The starting design is a 66-residue minibinder modelled against glucose 1-dehydrogenase (NAD(P)(+)) from Chloroflexota. All structures and effects on binding described here are computed predictions, not laboratory measurements.

Target sequence: MTRLAGRVALITGAGRGIGRGIALGYAREGANLVLVSRTASELEEVAAEARAAGVEALVAAADVRDEAAVQGAVQAAREQFGRIDVLVNAAGIPMVSPTAELPLESWRRAIDVNLTGTFLFCQAAGRIMIEQGRGAIINIGSIHSFQGIPQRAAYAASKGGVLQFTRSLAVEWAPLGVRVNMIAPGWIRTPLQDDLVAQGKLDRAPIIARTPARRMGEVSDIVGPAIFLASDEAAFIVGEMLVVDGGWGVYGFL

Starting binder sequence: SEYYLTAEELYGGDGSDDPAEVAFNLAKLLAKSKNPFRRFFIFLLIVDMMQEDEFDEEKFKELLKQ

The predicted pose of the binder on its target:
Amino acid sequence: MTRLAGRVALITGAGRGIGRGIALGYAREGANLVLVSRTASELEEVAAEARAAGVEALVAAADVRDEAAVQGAVQAAREQFGRIDVLVNAAGIPMVSPTAELPLESWRRAIDVNLTGTFLFCQAAGRIMIEQGRGAIINIGSIHSFQGIPQRAAYAASKGGVLQFTRSLAVEWAPLGVRVNMIAPGWIRTPLQDDLVAQGKLDRAPIIARTPARRMGEVSDIVGPAIFLASDEAAFIVGEMLVVDGGWGVYGFL
Amino acid sequence: SEYYLTAEELYGGDGSDDPAEVAFNLAKLLAKSKNPFRRFFIFLLIVDMMQEDEFDEEKFKELLKQ
Repeated sequence: MTRLAGRVALITGAGRGIGRGIALGYAREGANLVLVSRTASELEEVAAEARAAGVEALVAAADVRDEAAVQGAVQAAREQFGRIDVLVNAAGIPMVSPTAELPLESWRRAIDVNLTGTFLFCQAAGRIMIEQGRGAIINIGSIHSFQGIPQRAAYAASKGGVLQFTRSLAVEWAPLGVRVNMIAPGWIRTPLQDDLVAQGKLDRAPIIARTPARRMGEVSDIVGPAIFLASDEAAFIVGEMLVVDGGWGVYGFL
Repeated sequence: SEYYLTAEELYGGDGSDDPAEVAFNLAKLLAKSKNPFRRFFIFLLIVDMMQEDEFDEEKFKELLKQ
């Protein structure tokens, strides 16, 4: 399959999890990659896999909160590839606290990574996409972009902010040839969870029982939607939040 | 409430709000909790924290060895 052949895709959070999965899925579809996270060694592993799939990969270690580093990563992509066709913002940080006791600095950290970091990459890559007259941006949100859960107020505010930022940017940039959309994942299985389940320290059964699809999501469940939204098949999809959660968010029964 | 965790439960005695330390405190709390709704809430928080790329998995694994 070569649905993204010849495209240049910049992915944040690319060293693990959803971002890594999307990066490798894009490589299998023929996209050249710019891989961003704070951890260069993880990015080099992803880059090696991407190159083995027959595409080019640029490692650009950066903290998404650092404007100069963001601009440097985008400039490096421009220098090596001459374009950026797709941006995936998958970097994120968790934040759990009783809201009454949440330190302001913790609140700011959640906003800065999840929301400000999304803005900074959208701005930097978006300037290039607007100049090109073509681009696709996929922001990774959460079911908490639109649902509340106790003691996640900073996280939910940050991901809810990404939702409205996505919509506003989408309607502003659609006439300029740049599409902006969001994927809202539900409960996604990770290797660390697998280890803890095997040790008897976690039990996924309650999540599975409440999920209409009767399973945890996999990273691969996010990859297909991310490929679709980046492709020309999604040309009329603008400002959309695609919820990929096995039915969790729409289930209102016991 | 089964769906409320105190600052002491989340941060422990040292008051750290580091996500890996919070997740470790949640794991300890889960192991000793018997109420199924409270266990479900704690479990959701742990799972959700682990799927973010900025979660320090190595620090969490080191804490679990204690």

The binder's third helix supplies much of the interface. Its F40, F43, L44 and V47 gather around target I207, F41 rests on target P150, and D48 forms a salt bridge with target R152. The following loop, E52 to F55, runs past target G92, I93 and R16, and the fourth helix leans on target L192. Nearer the binder's N-terminus, the first helix lies along target V96 to E101.

## Variant 1: Y3D

Introduce Y3D and what you get is no real shift in predicted binding. Y3, in the binder's opening loop, only grazes target P150 and Q151, and the aspartate finds no lasting partner, so there is probably little to lose. The starting design remains the running best.

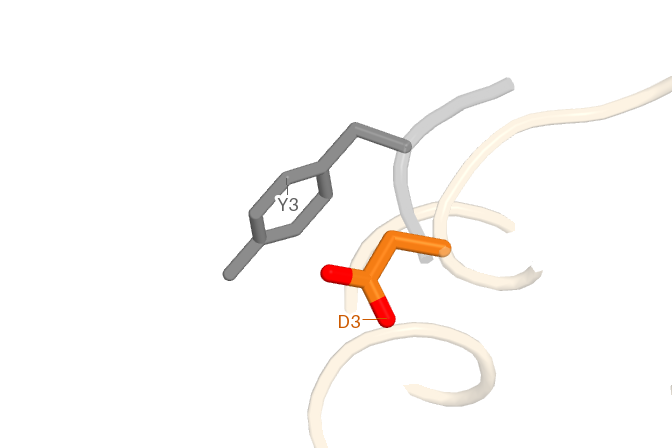
Y3D, with the old binder laid onto the new pose, the old side chain gray and the new one orange; target residues, blue in close-ups, are too distant to be drawn. Each close-up shows one of several predicted models, with close polar atoms joined by dashes; the text follows the consensus of the predictions, so the two can differ.

## Variant 2: E52A and F60Y

Computed against the running best, E52A with F60Y is negative for binding. In the binder's loop, E52 lies against target G92, I93 and P94 and hydrogen-bonds to Y155, while F60 in the fourth helix covers target L192 and L196. The variant cannot be placed reliably, so its contacts are unknown. Removing the glutamate's reach or adding a hydroxyl beside two leucines could each be costly. Neither substitution is kept.

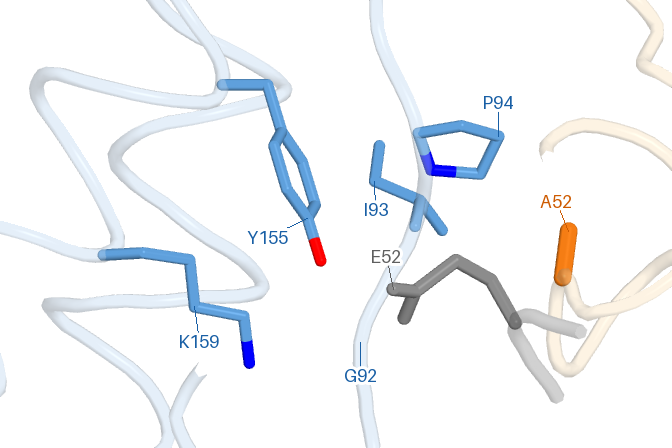
E52A with target G92, I93, P94, Y155 and K159.

## Variant 3: E57F

Adding E57F to the binder is expected to make binding weaker. E57, in the fourth helix, touches target L192; phenylalanine keeps that contact and also reaches target R16. A ring beside leucine and arginine looks reasonable, so the contacts do not explain the decline. The binder keeps E57.

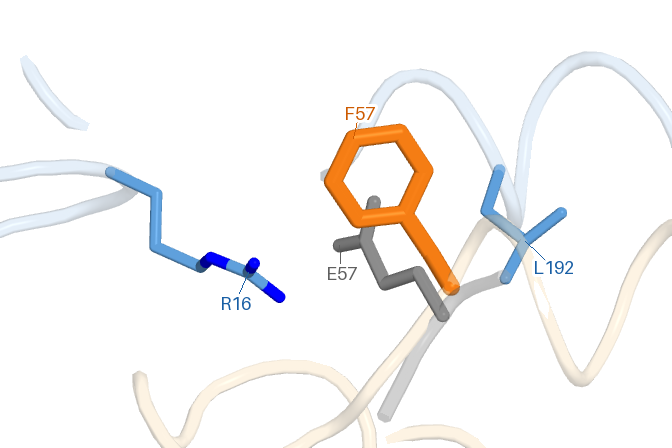
E57F with target R16 and L192.

## Variant 4: E54A

For binding to the target, E54A is predicted to be neutral. This loop position gives up a salt bridge with target R38, but retains its contact with target I93 and its backbone hydrogen bond to target G92. The charge pair apparently contributes little overall, as can happen when water competes for both partners. The running best is unchanged.

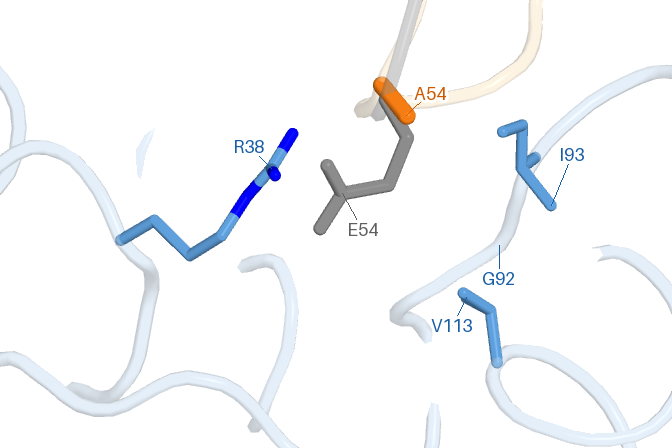
E54A with target R38, G92, I93 and V113.

## Variant 5: P19S

Introduce P19S and modelled binding stays about where it is. P19, in the binder's second helix, sits against target P94, and serine does the same. The contact does not seem to require a proline ring, but the substitution is not carried forward.

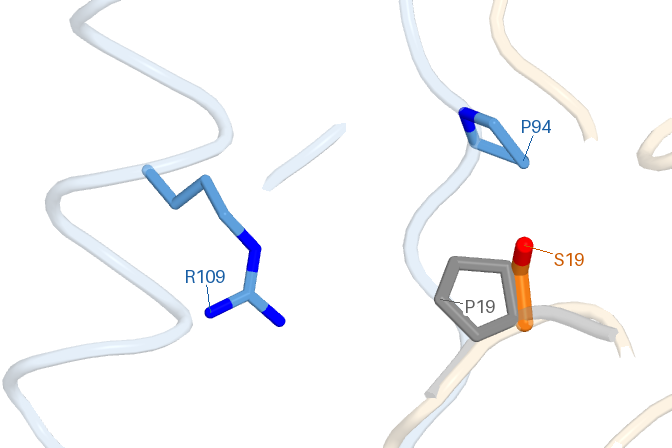
P19S with target P94 and R109.

## Variant 6: D53I

Against the running best, the computed outcome of D53I is negative for binding. The binder's loop residue D53 fits against target G13, R16 and A91 and hydrogen-bonds to the backbone of G92. With isoleucine, no dependable placement of the binder emerges. A branched, nonpolar side chain cannot make that hydrogen bond and may fit poorly so close to the target's backbone. D53 stays.

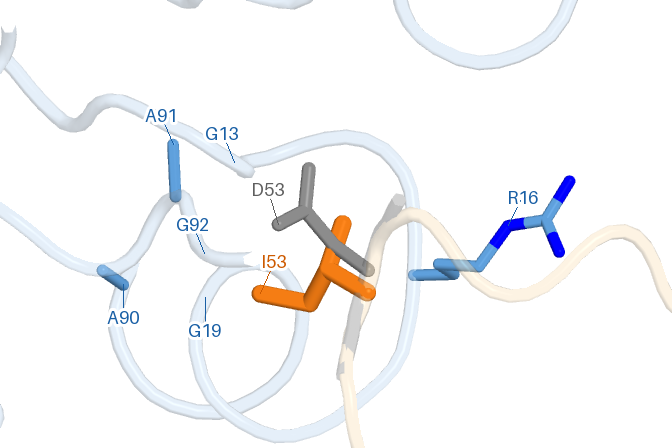
D53I with target G13, R16, A91 and G92 among the surrounding residues.

## Variant 7: F55V

Adding F55V should, by prediction, weaken binding. The loop's backbone hydrogen bond to target R16 survives, but valine touches target P94 where phenylalanine touches L192. Among other shifts, binder M50 loses target L196 while binder L64 picks it up. The smaller side chain may let this region settle less favorably, and F55 is retained.

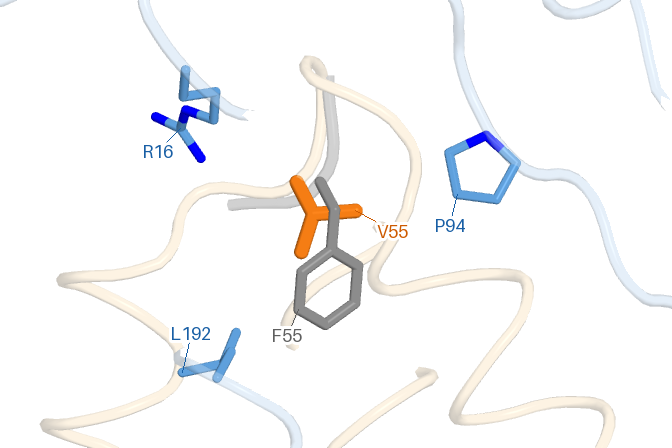
F55V with target R16, P94 and L192.

## Variant 8: F40M

For modelled binding, F40M is neutral. F40, in the third helix, lies across target P206 and I207, whereas methionine holds only P206. A flexible hydrophobic side chain seems an adequate stand-in, perhaps because other binder residues still cover target I207. The running best keeps F40.

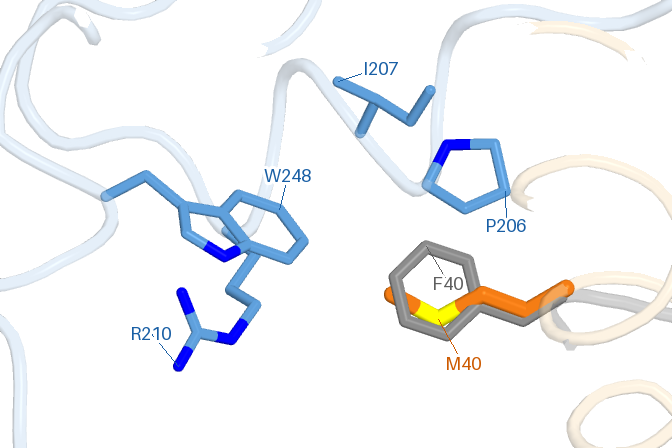
F40M with target P206, I207, R210 and W248.

## Variant 9: F41D

Introduce F41D and the result is a decline in predicted binding. The third helix's F41 rests on target P150, while aspartate makes no persistent contact. Aromatic rings pair well with proline, and a short, charged side chain probably leaves that nonpolar surface uncovered. The substitution is dropped.

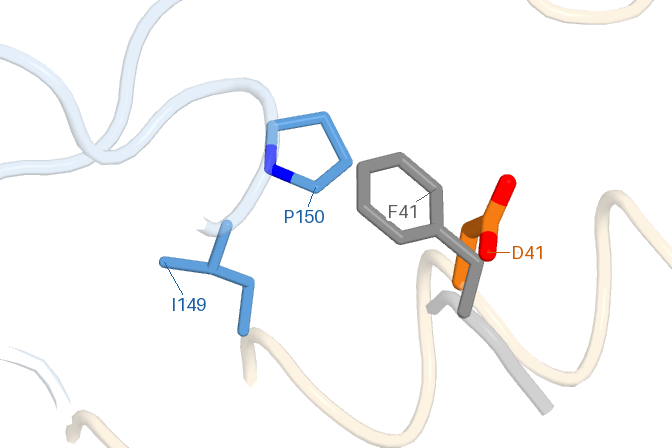
F41D with target I149 and P150.

## Variant 10: E54W

Computed against the running best, E54W is positive for binding. Tryptophan gives up the salt bridge with target R38 but lies against that residue, and extends to target D63, R65 and V113. It preserves the contacts with target G92 and I93, including the backbone hydrogen bond.

Since alanine here changes little, removing the charge is unlikely to explain the gain. More plausibly, the broad indole ring fills space that neither smaller residue covers, with arginines as suitable neighbors for its face. This variant becomes the running best.

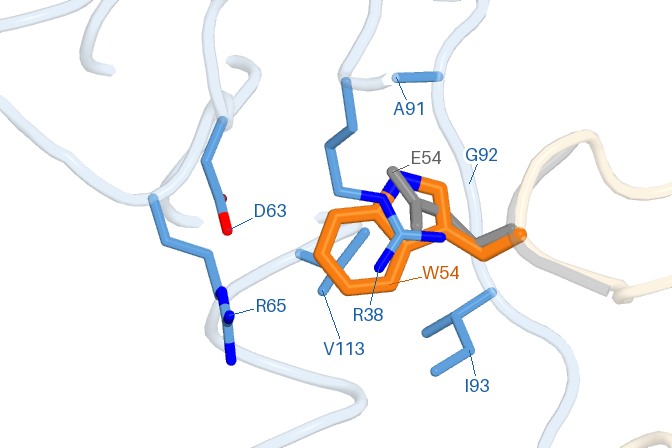
E54W with target R38, D63, R65, A91, G92, I93 and V113.

## Variant 11: D14N

Adding D14N to the binder is expected to leave binding no different. Neither aspartate nor asparagine engages the target consistently from this loop position, so its charge probably matters little to the interface. The running best still carries E54W alone.

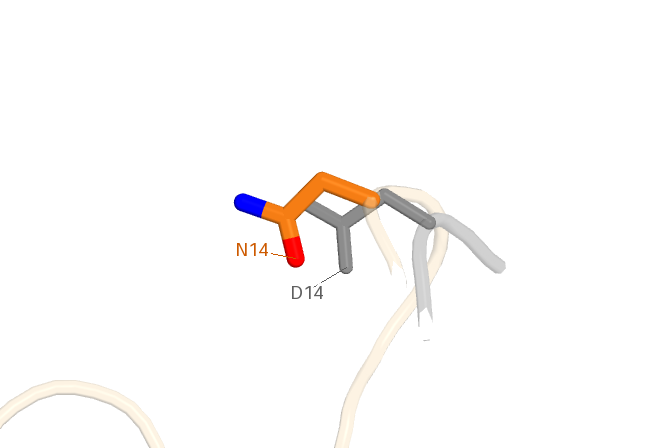
D14N, with no target residue near enough to be drawn.

## Variant 12: L5P

For binding to the target, L5P is predicted to be beneficial. Proline loses leucine's packing against target Q151 but keeps the backbone hydrogen bond to it. Nearby, binder Y3 loses its own hydrogen bond to that residue, binder Y4 moves from target P98 to P150, and binder A7 and F41 gain target P98 and I149, respectively.

Proline restricts backbone motion, so it may hold the opening loop in a shape that seats its neighbors better. L5P joins E54W in the running best.

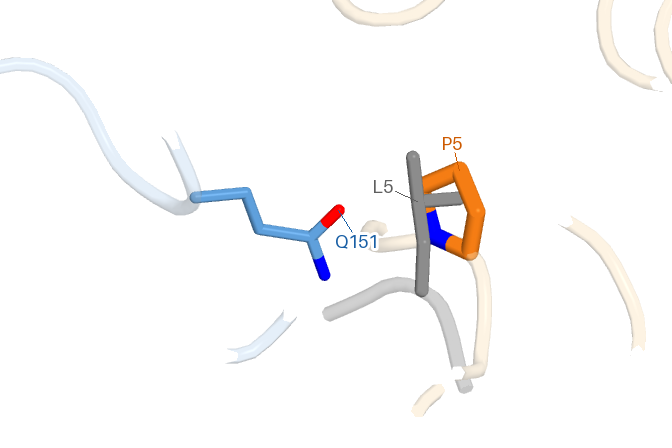
L5P with target Q151.

## Variant 13: F41Y and D48F

Introduce F41Y and D48F together and predicted binding hardly moves. Both sit in the third helix. Y41 adds hydrogen bonds to target Q151 and the backbone of P150. F48 trades aspartate's bonds with target H144 and R152 for broader packing that takes in target P94, V96 and Y155. Gains and losses may cancel, though this pair alone cannot separate them. Neither is kept.

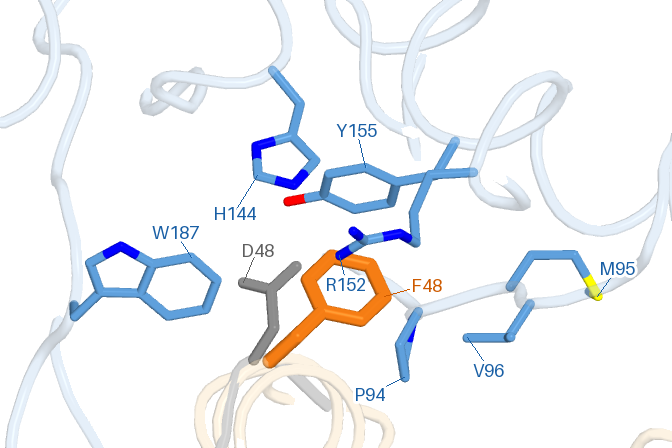
D48F with target P94, M95, V96, H144, R152, Y155 and W187.

## Variant 14: F41Y

Computed alone against the running best, F41Y is flat for binding. Tyrosine preserves phenylalanine's contacts with target I149, P150 and Q151 and again adds its hydrogen bonds, which may only repay the cost of taking the hydroxyl out of water. Comparison with the previous variant suggests that D48F is also roughly neutral, at least alongside Y41. The binder keeps F41.

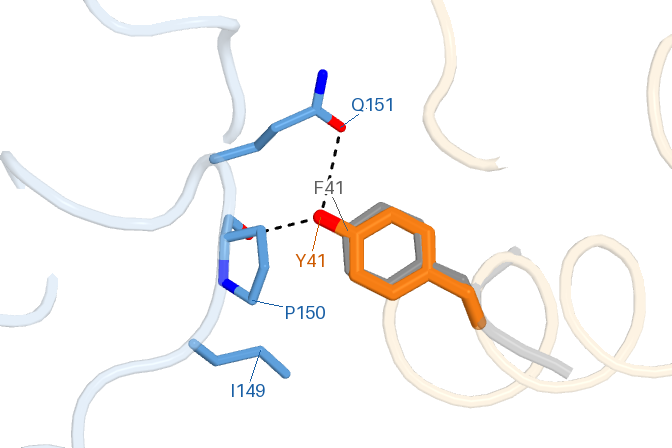
F41Y with target I149, P150 and Q151.

## Variant 15: Y11Q

Adding Y11Q should make little difference to modelled binding. Y11, in the first helix, hydrogen-bonds to target S97 and the backbone of V96; glutamine merely brushes these and target P103. Binder D48 also loses its hydrogen bond to target H144. These bonds appear dispensable, but with no gain the running best stands.

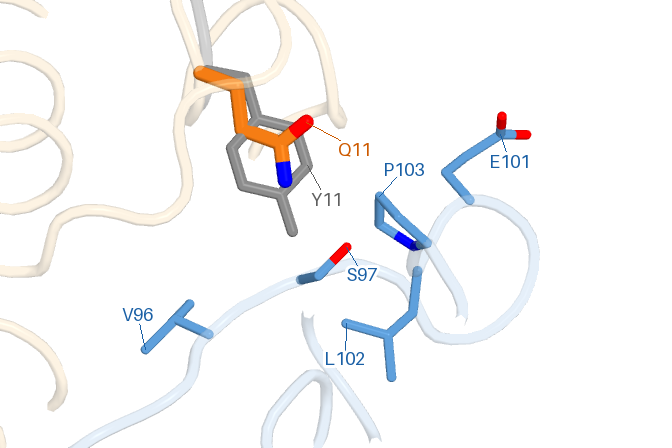
Y11Q with target V96, S97, E101, L102 and P103.

## Variant 16: F43N and M49I

For predicted binding, F43N together with M49I is beneficial. Both lie in the third helix. N43 keeps phenylalanine's contacts with target L202 and D203 and adds a hydrogen bond to the D203 backbone. I49 touches target P94 and V96, as methionine does. Binder L44 also gains target W248, and binder V47 gains target W187 and R204.

The smaller asparagine may let the helix settle closer, or the less flexible isoleucine may fit its nonpolar patch better. Neither is tested alone, so the credit belongs to the pair, and both are carried forward.

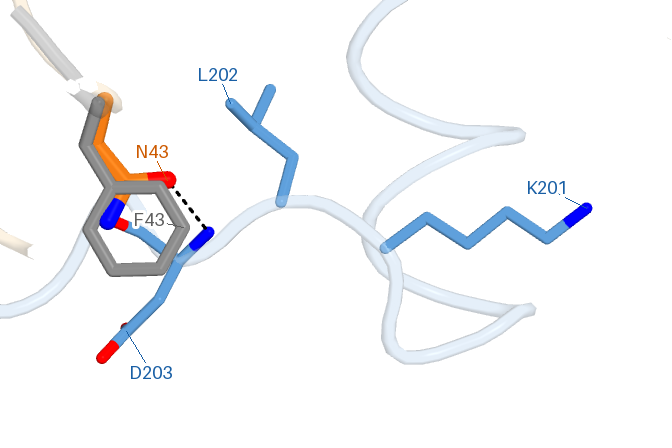
F43N with target K201, L202 and D203.

## What the target asks of a binder

The best design overall carries L5P, F43N, M49I and E54W. It is predicted to bind far better than the starting design, and its interface is modelled with confidence.

Final binder sequence: SEYYPTAEELYGGDGSDDPAEVAFNLAKLLAKSKNPFRRFFINLLIVDIMQEDWFDEEKFKELLKQ

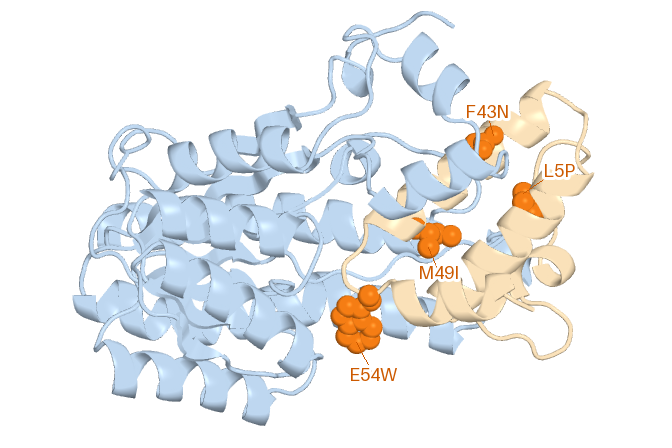
The final complex, with the target pale blue, the binder pale orange and the side chains changed by L5P, F43N, M49I and E54W as orange spheres.

The predictions favor a largely hydrophobic third helix, with an aromatic ring at binder position 41 against target P150 and phenylalanine or methionine at 40 against target P206. Binder L44 and V47 cover target W187 and I207, though neither is varied here. Asparagine at 43 and isoleucine at 49 are favored as a pair.

In the binder's loops, the predictions favor proline at 5, tryptophan at 54 beside target R38 and R65, aspartate over isoleucine at 53, and phenylalanine over valine at 55. They argue against aspartate at 41, phenylalanine at 57, and E52A combined with F60Y. Binder positions 3, 11, 14 and 19 tolerate the substitutions tried, and an extra hydrogen bond or contact does not by itself guarantee better predicted binding.